The target is a 4-oxalocrotonate tautomerase domain-containing protein from Fusibacter. Its site is a mostly helical surface where hydrophobic side chains lie among charged and polar ones.

Target sequence: MPHIIIKGASEEHVKEISKTLVKPMAEIIKCPEDHITIEYLPTVFYQNGVAGQGAYPFVSIQWFKRDETTCKQVSELFNAFFIQKKYAENAVIFTDLIPTYYFENGQHF

Starting binder, a nanobody: QVQLVESGGGLVQAGGSLRLSCAASGFTELPIFEAWYRQAPGKEREWVAAIIVISDSTKYADSVKGRFTISRDNAKNTVYLQMNSLKPEDTAVYYCYVLYDDEYWGQGTQVTVSA

Here is the predicted structure of the unmutated complex.
Amino acid sequence: MPHIIIKGASEEHVKEISKTLVKPMAEIIKCPEDHITIEYLPTVFYQNGVAGQGAYPFVSIQWFKRDETTCKQVSELFNAFFIQKKYAENAVIFTDLIPTYYFENGQHF
Amino acid sequence: QVQLVESGGGLVQAGGSLRLSCAASGFTELPIFEAWYRQAPGKEREWVAAIIVISDSTKYADSVKGRFTISRDNAKNTVYLQMNSLKPEDTAVYYCYVLYDDEYWGQGTQVTVSA
């Protein structure tokens, strides 16, 4: 159940990610495509007290733990996309969900 | 104009080998992601192998791991699937998949593995 939140990239690029990266990502993760959720989070970045400075694509992925190779390949997929879109840098982070603390419709895993 | 040309399919006995090729033209940059899919009669198309082009990272379906190898030649802009130790269960139409700014599919090449 990968939950993906994207900051610091344009909404248009996040829309494109939802159309084109979900299939490759699902193959890498070995999960159904409809388990992957993509959210755009409009964010104001600050640097030295100035709004709108220091932005870069920042991808947060919450999922049930995968091995390091899977994490690396997912991060490489996003990196390839952001390089193609001419972003100078990007970050992808992974947060492991704990099944007994994850509830869907009042039931945990 | 983007074109994908698949080749290398055919009839082979169980235990044999084939090498599939997918040559891409009409692109000015390297693709993001390349993969091979297959579809047996009466079944859904399934993923077989993938490569993230910029990093040469590969991943395989469990059913082919250790037998199949995906690779690419950047100079020829061609992705390959080396299929060894073929089984009758590998019989399918094999499709090349390329992700650029959009996804592109090859026309498919038949692989038939006789017992």

Residues are numbered sequentially along each chain, not by an antibody scheme. Every structure and outcome here reflects a computed view of the interface rather than an experiment.

In the starting model, binder Ile32 and Phe33 in the CDR1 loop and Ile52 in CDR2 covered a patch including target Pro24, Ile28, Leu77, Ala80 and Phe81. Polar CDR2 residues met target Gln73 and Glu76, the framework met target Glu27 and Lys30, and CDR3 reached target Thr20 and Lys23. Each step mutated the parent sequence, meaning the best design so far, and was compared with it.

## Step 1: Glu29Tyr + Ile52Ser + Thr58Asn

Glu29Tyr + Ile52Ser + Thr58Asn ranked far lower than the parent sequence and was discarded. In CDR2, Ile52 had rested against target Ile28, Gln73, Glu76 and Leu77, and Thr58 had made a backbone hydrogen bond to target Gln73; Glu29 in CDR1 was peripheral. The variant could not be placed reliably. Losing hydrophobic bulk at position 52 is a plausible cause, but no mutation was isolated.

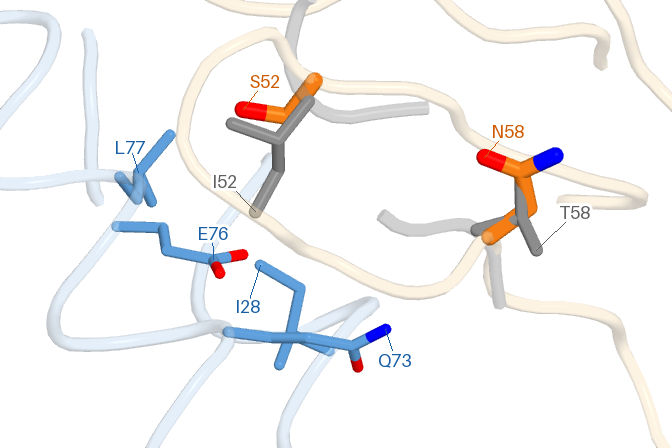
Ile52Ser and Thr58Asn, overlaid on the parent pose near target Ile28, Gln73, Glu76 and Leu77, with old side chains gray, new ones orange and target residues blue. Only one of the repeated predictions is pictured each time, with dashes for its possible hydrogen bonds; some don't hold up in repeat predictions, and the text doesn't count them.

## Step 2: Ile54Leu

Predicted affinity increased with Ile54Leu, which was carried forward. This CDR2 isoleucine had only grazed target Ala80 and Ile83, whereas leucine settled against Ala80. Moving the side chain's branch one carbon outward may have eased the fit against the helix.

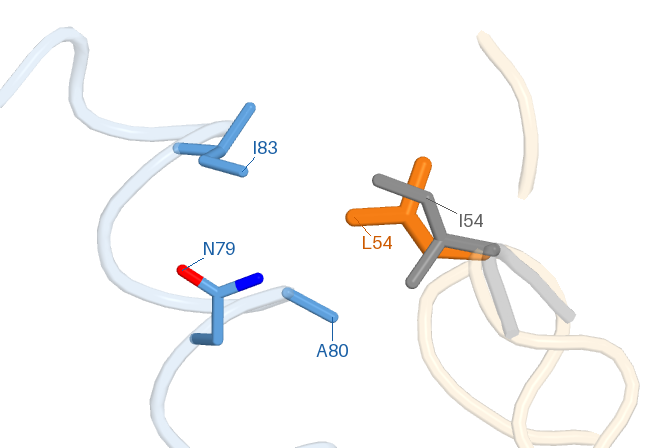
Ile54Leu beside target Asn79, Ala80 and Ile83.

## Step 3: Phe33Met + Ser55Asn + Tyr100Gly

Phe33Met + Ser55Asn + Tyr100Gly underperformed badly in silico and was dropped. Binder Phe33 had covered target Pro24, Ile28 and Leu77, Ser55 had hydrogen-bonded to target Glu76, and Tyr100 in CDR3 had brushed target Gln84. No dependable complex emerged, so the damage cannot be divided among the three loops.

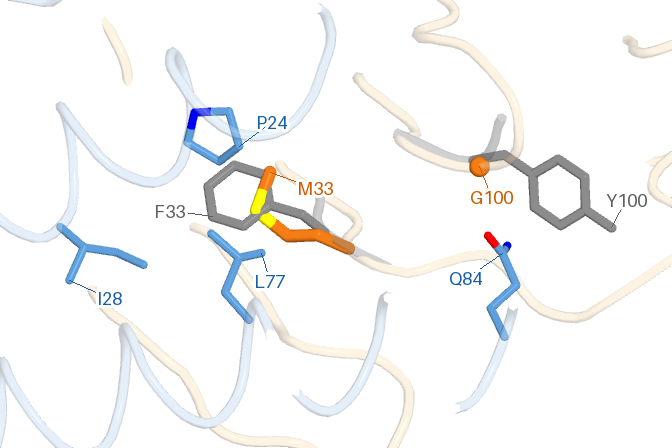
Phe33Met and Tyr100Gly with target Pro24, Ile28, Leu77 and Gln84.

## Step 4: Phe33Arg

With Phe33Arg, predicted binding was much weaker, and the parent sequence stood. Arginine still touched target Pro24 and formed a salt bridge with Glu27, but gave up Ile28 and Leu77. Binder Trp47, Ile52 and Tyr97 also lost contacts, although Tyr100 gained a backbone hydrogen bond. A charge pair apparently could not repay the loss of an aromatic ring on this hydrophobic patch.

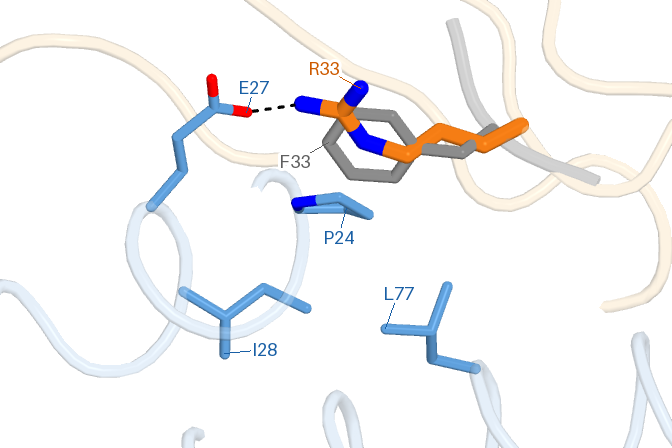
Phe33Arg among target Pro24, Glu27, Ile28 and Leu77.

## Step 5: Phe33Tyr

Phe33Tyr ranked higher and entered the parent sequence. The ring stayed against target Pro24 and Leu77 but no longer met Ile28. Binder Trp47 lost its contact with target Lys30, and binder Lys59 its hydrogen bond to the target Ile28 backbone. Tyrosine preserves aromatic packing, but these contacts do not explain the gain.

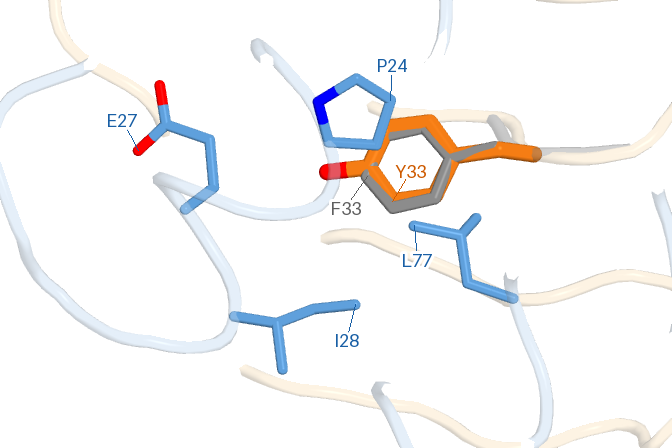
Phe33Tyr among target Pro24, Glu27, Ile28 and Leu77.

## Step 6: Thr28Ser

Thr28Ser left predicted affinity essentially unchanged and was not kept. Neither residue at this CDR1 position made a consistent target contact, so the missing methyl group probably mattered little.

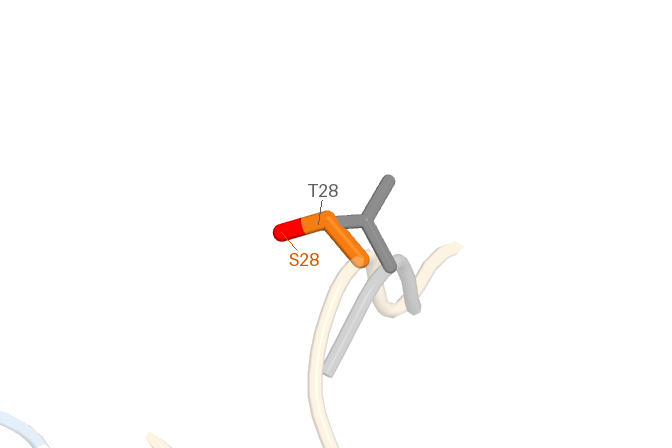
Thr28Ser, with no target residue near enough to draw.

## Step 7: Ser55Arg

Ser55Arg was computed to be highly unfavorable and was rejected. The CDR2 serine had sat against target Glu76 and hydrogen-bonded to it; with arginine, the binder's placement became uncertain. Although arginine complements glutamate in charge, there may be too little room for it so close to the helix.

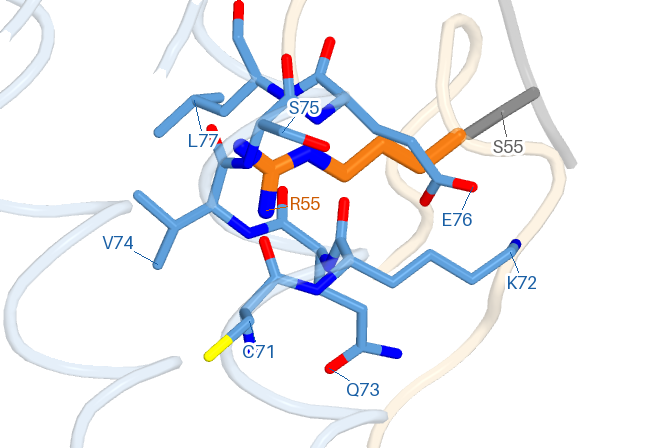
Ser55Arg, overlaid on the parent pose beside target Cys71 through Leu77.

## Step 8: Asp102Glu

Asp102Glu ranked about level with the parent sequence, which was retained. The CDR3 aspartate had only skimmed target Thr20, and the longer glutamate found no lasting partner, suggesting that this position contributed little.

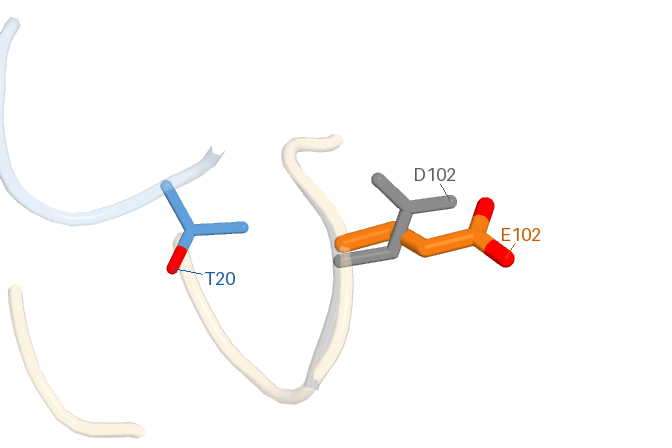
Asp102Glu near target Thr20.

## Step 9: Tyr33Val + Leu54Phe + Tyr100His

Predicted affinity decreased sharply with Tyr33Val + Leu54Phe + Tyr100His, and none was kept. Binder Tyr33 had lain on target Pro24 and Leu77, Leu54 on target Ala80, and Tyr100 just within reach of target Gln84. The variant had no trustworthy arrangement on the target. Valine may be too short to replace the ring, though the other mutations could share responsibility.

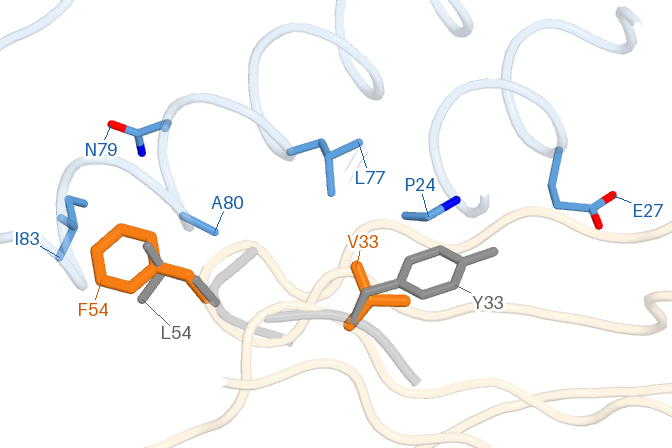
Leu54Phe and Tyr33Val with target Pro24, Glu27, Leu77, Asn79, Ala80 and Ile83.

## Step 10: Val53Pro

Val53Pro outperformed the parent sequence in silico and was adopted. Neither residue engaged the target consistently, yet nearby contacts seen in the starting design returned: binder Ser57 leaned on target Gln73, and binder Lys59 hydrogen-bonded to target Thr70 and the Ile28 backbone. Proline restricts backbone motion and may have held CDR2 in a suitable shape.

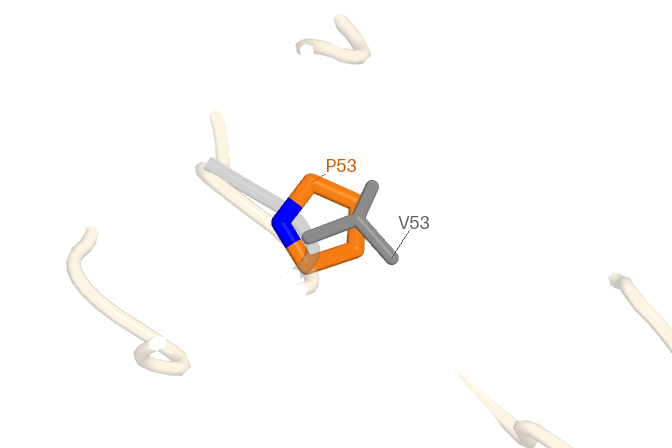
Val53Pro, with no target residue close enough to show.

## Step 11: Leu54Pro

Leu54Pro ranked lower, so leucine stayed. Proline still touched target Ala80, but binder Lys59 lost its hydrogen bond to target Thr70. A second consecutive proline may have distorted the loop, since rigidity helps only where it fixes a useful conformation.

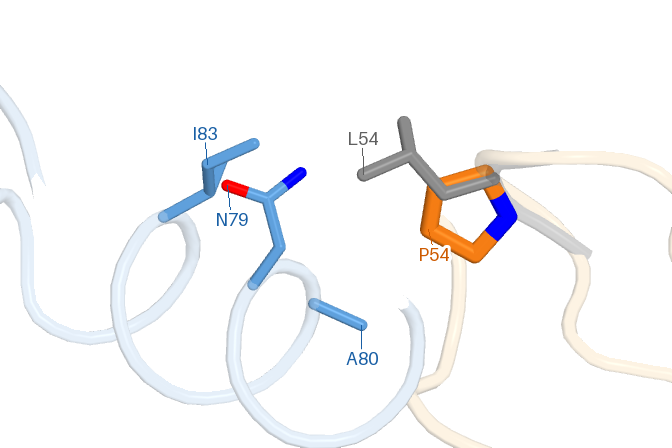
Leu54Pro beside target Asn79, Ala80 and Ile83.

## Step 12: Ser57Arg

Ser57Arg made predicted binding far weaker and was set aside. The CDR2 serine had touched target Gln73 and hydrogen-bonded to Glu76. Arginine spread across target Lys72, Gln73 and Glu76, forming a salt bridge with the last. These contacts do not explain the loss; crowding or the positive charge of target Lys72 might.

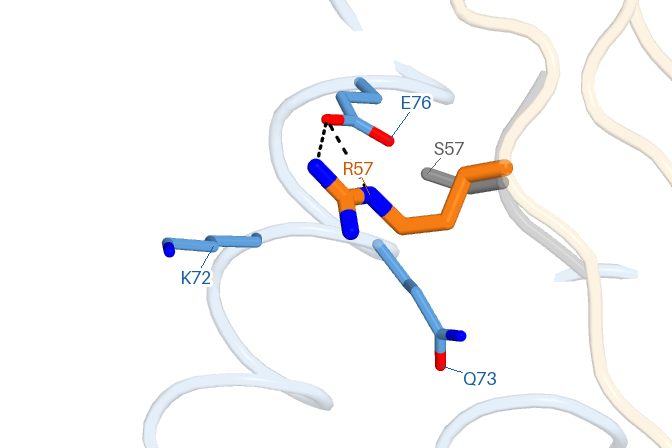
Ser57Arg with target Lys72, Gln73 and Glu76.

## Step 13: Glu29Asp + Asp56Gly + Tyr100Phe

Glu29Asp + Asp56Gly + Tyr100Phe was computed to be roughly neutral and was not carried forward. Shortening binder Glu29 removed a salt bridge it had by then formed with target Lys86, while position 56 in CDR2 remained without a partner. Phe100 kept the backbone hydrogen bond to target Gln84, which needs no hydroxyl, and binder Tyr33 gained contact with target Ile28. The effects were either small or offsetting.

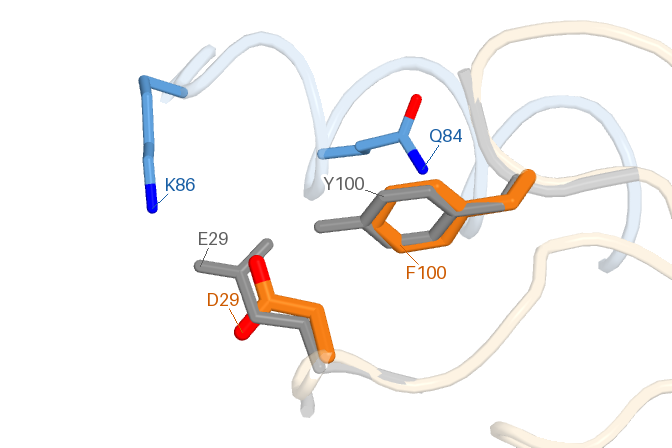
Tyr100Phe and Glu29Asp with target Gln84 and Lys86.

## Step 14: Glu29Asp + Ile52Leu + Leu99Val

Predicted binding was stronger with Glu29Asp + Ile52Leu + Leu99Val, and all three joined the parent sequence. Leu52 kept target Gln73 and Glu76 but traded Leu77 for Ile28, while binder Ile32 picked up target Leu77 and released Gln84. Binder Ser57 exchanged packing for a hydrogen bond with target Gln73, and Ser55 lost its packing against target Glu76.

Asp29 lacked the salt bridge to target Lys86, and Val99 in CDR3 touched target Thr20 as leucine had. Repacking around position 52 is a plausible source of the gain, but that mutation was never tested alone.

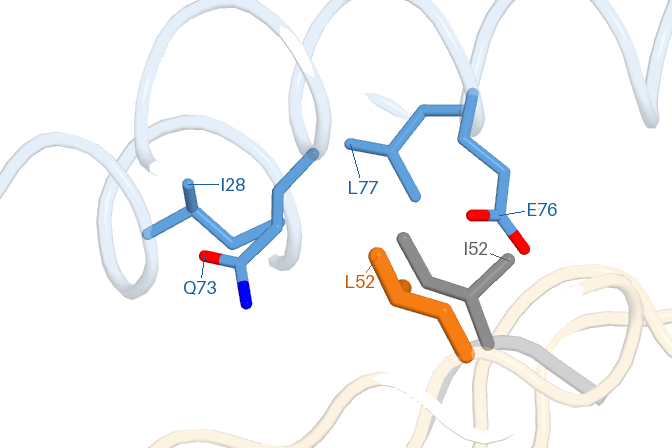
Ile52Leu among target Ile28, Gln73, Glu76 and Leu77.

## Step 15: Leu54Gln

Leu54Gln roughly matched the parent sequence in silico, and leucine was retained. Both residues lay against target Glu76 and made a backbone hydrogen bond to it. Glutamine swapped the target Ala80 contact for a hydrogen bond to Asn79, while binder Tyr33 reached target Ile28 and binder Lys59 bonded to target Thr70. Position 54 may care less about polarity than about avoiding a branch or ring right at the backbone, as in isoleucine and proline.

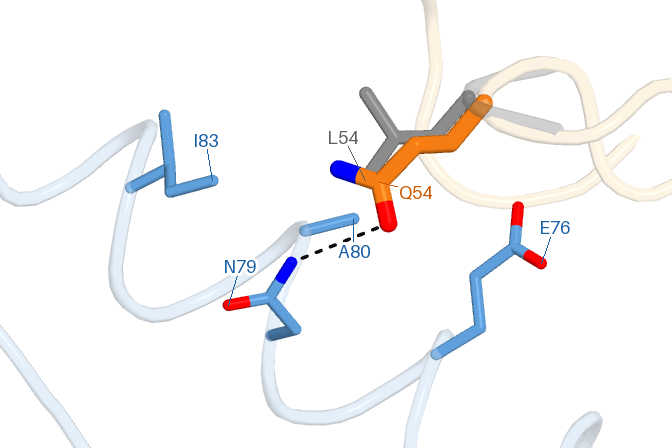
Leu54Gln beside target Glu76, Asn79, Ala80 and Ile83.

## Step 16: Tyr33Leu + Leu52Met + Ser55Thr

Tyr33Leu + Leu52Met + Ser55Thr ranked far lower and was discarded. Leu33 kept target Pro24 and Leu77, and Met52 shifted from target Ile28 to Leu77, which binder Ile32 left for Gln84. Thr55 lost serine's hydrogen bonds to target Glu76, and those from binder Tyr37 to target Glu27 and binder Ser57 to target Gln73 also vanished. Together, three modest substitutions seem to have disrupted the polar contacts around the hydrophobic patch.

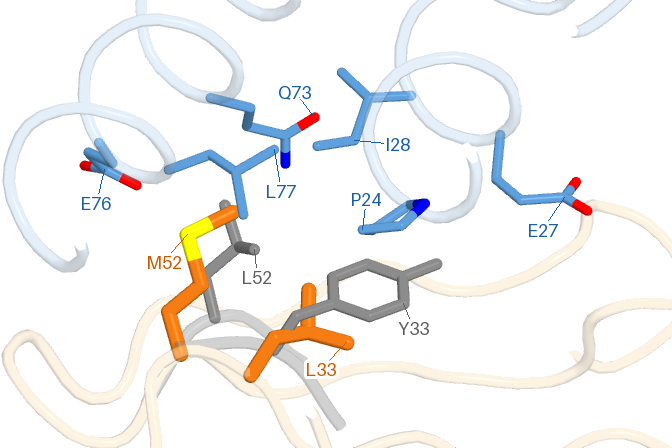
Leu52Met and Tyr33Leu with target Pro24, Glu27, Ile28, Gln73, Glu76 and Leu77.

## What the predictions favor

The best design carried Glu29Asp + Phe33Tyr + Ile52Leu + Val53Pro + Ile54Leu + Leu99Val. It ranked far higher than the start, with a confidently predicted interface.

Final sequence: QVQLVESGGGLVQAGGSLRLSCAASGFTDLPIYEAWYRQAPGKEREWVAAILPLSDSTKYADSVKGRFTISRDNAKNTVYLQMNSLKPEDTAVYYCYVVYDDEYWGQGTQVTVSA

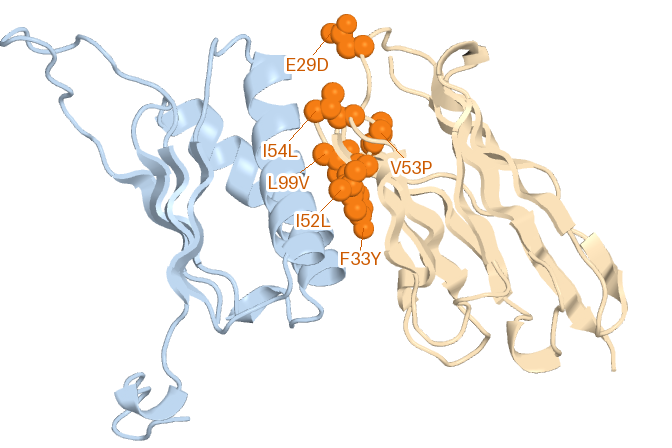
The whole final complex, with the target pale blue, the binder pale orange and side chains that differ from the start as orange spheres.

The predictions favor hydrophobic side chains at binder positions 32, 33 and 52, covering target Pro24, Ile28, Leu77, Ala80 and Phe81. Position 33 did best with an aromatic ring, preferably tyrosine. In CDR2, they favor proline at 53, leucine or glutamine at 54, and small serines at 55 and 57 that hydrogen-bond to target Glu76 and Gln73. Binder Tyr37 and Trp47 on target Glu27, and Lys59 on target Ile28 and Lys30, also carried the modelled interface, although they, like Ile32, were never varied.

Conservative changes at binder positions 28 and 102 made little computed difference. The predictions argue against proline at 54 and against arginine at 33, 55 or 57, even with a target glutamate nearby. Serine at 52 and aliphatic residues at 33 are also suspect, though they were tried only in combinations.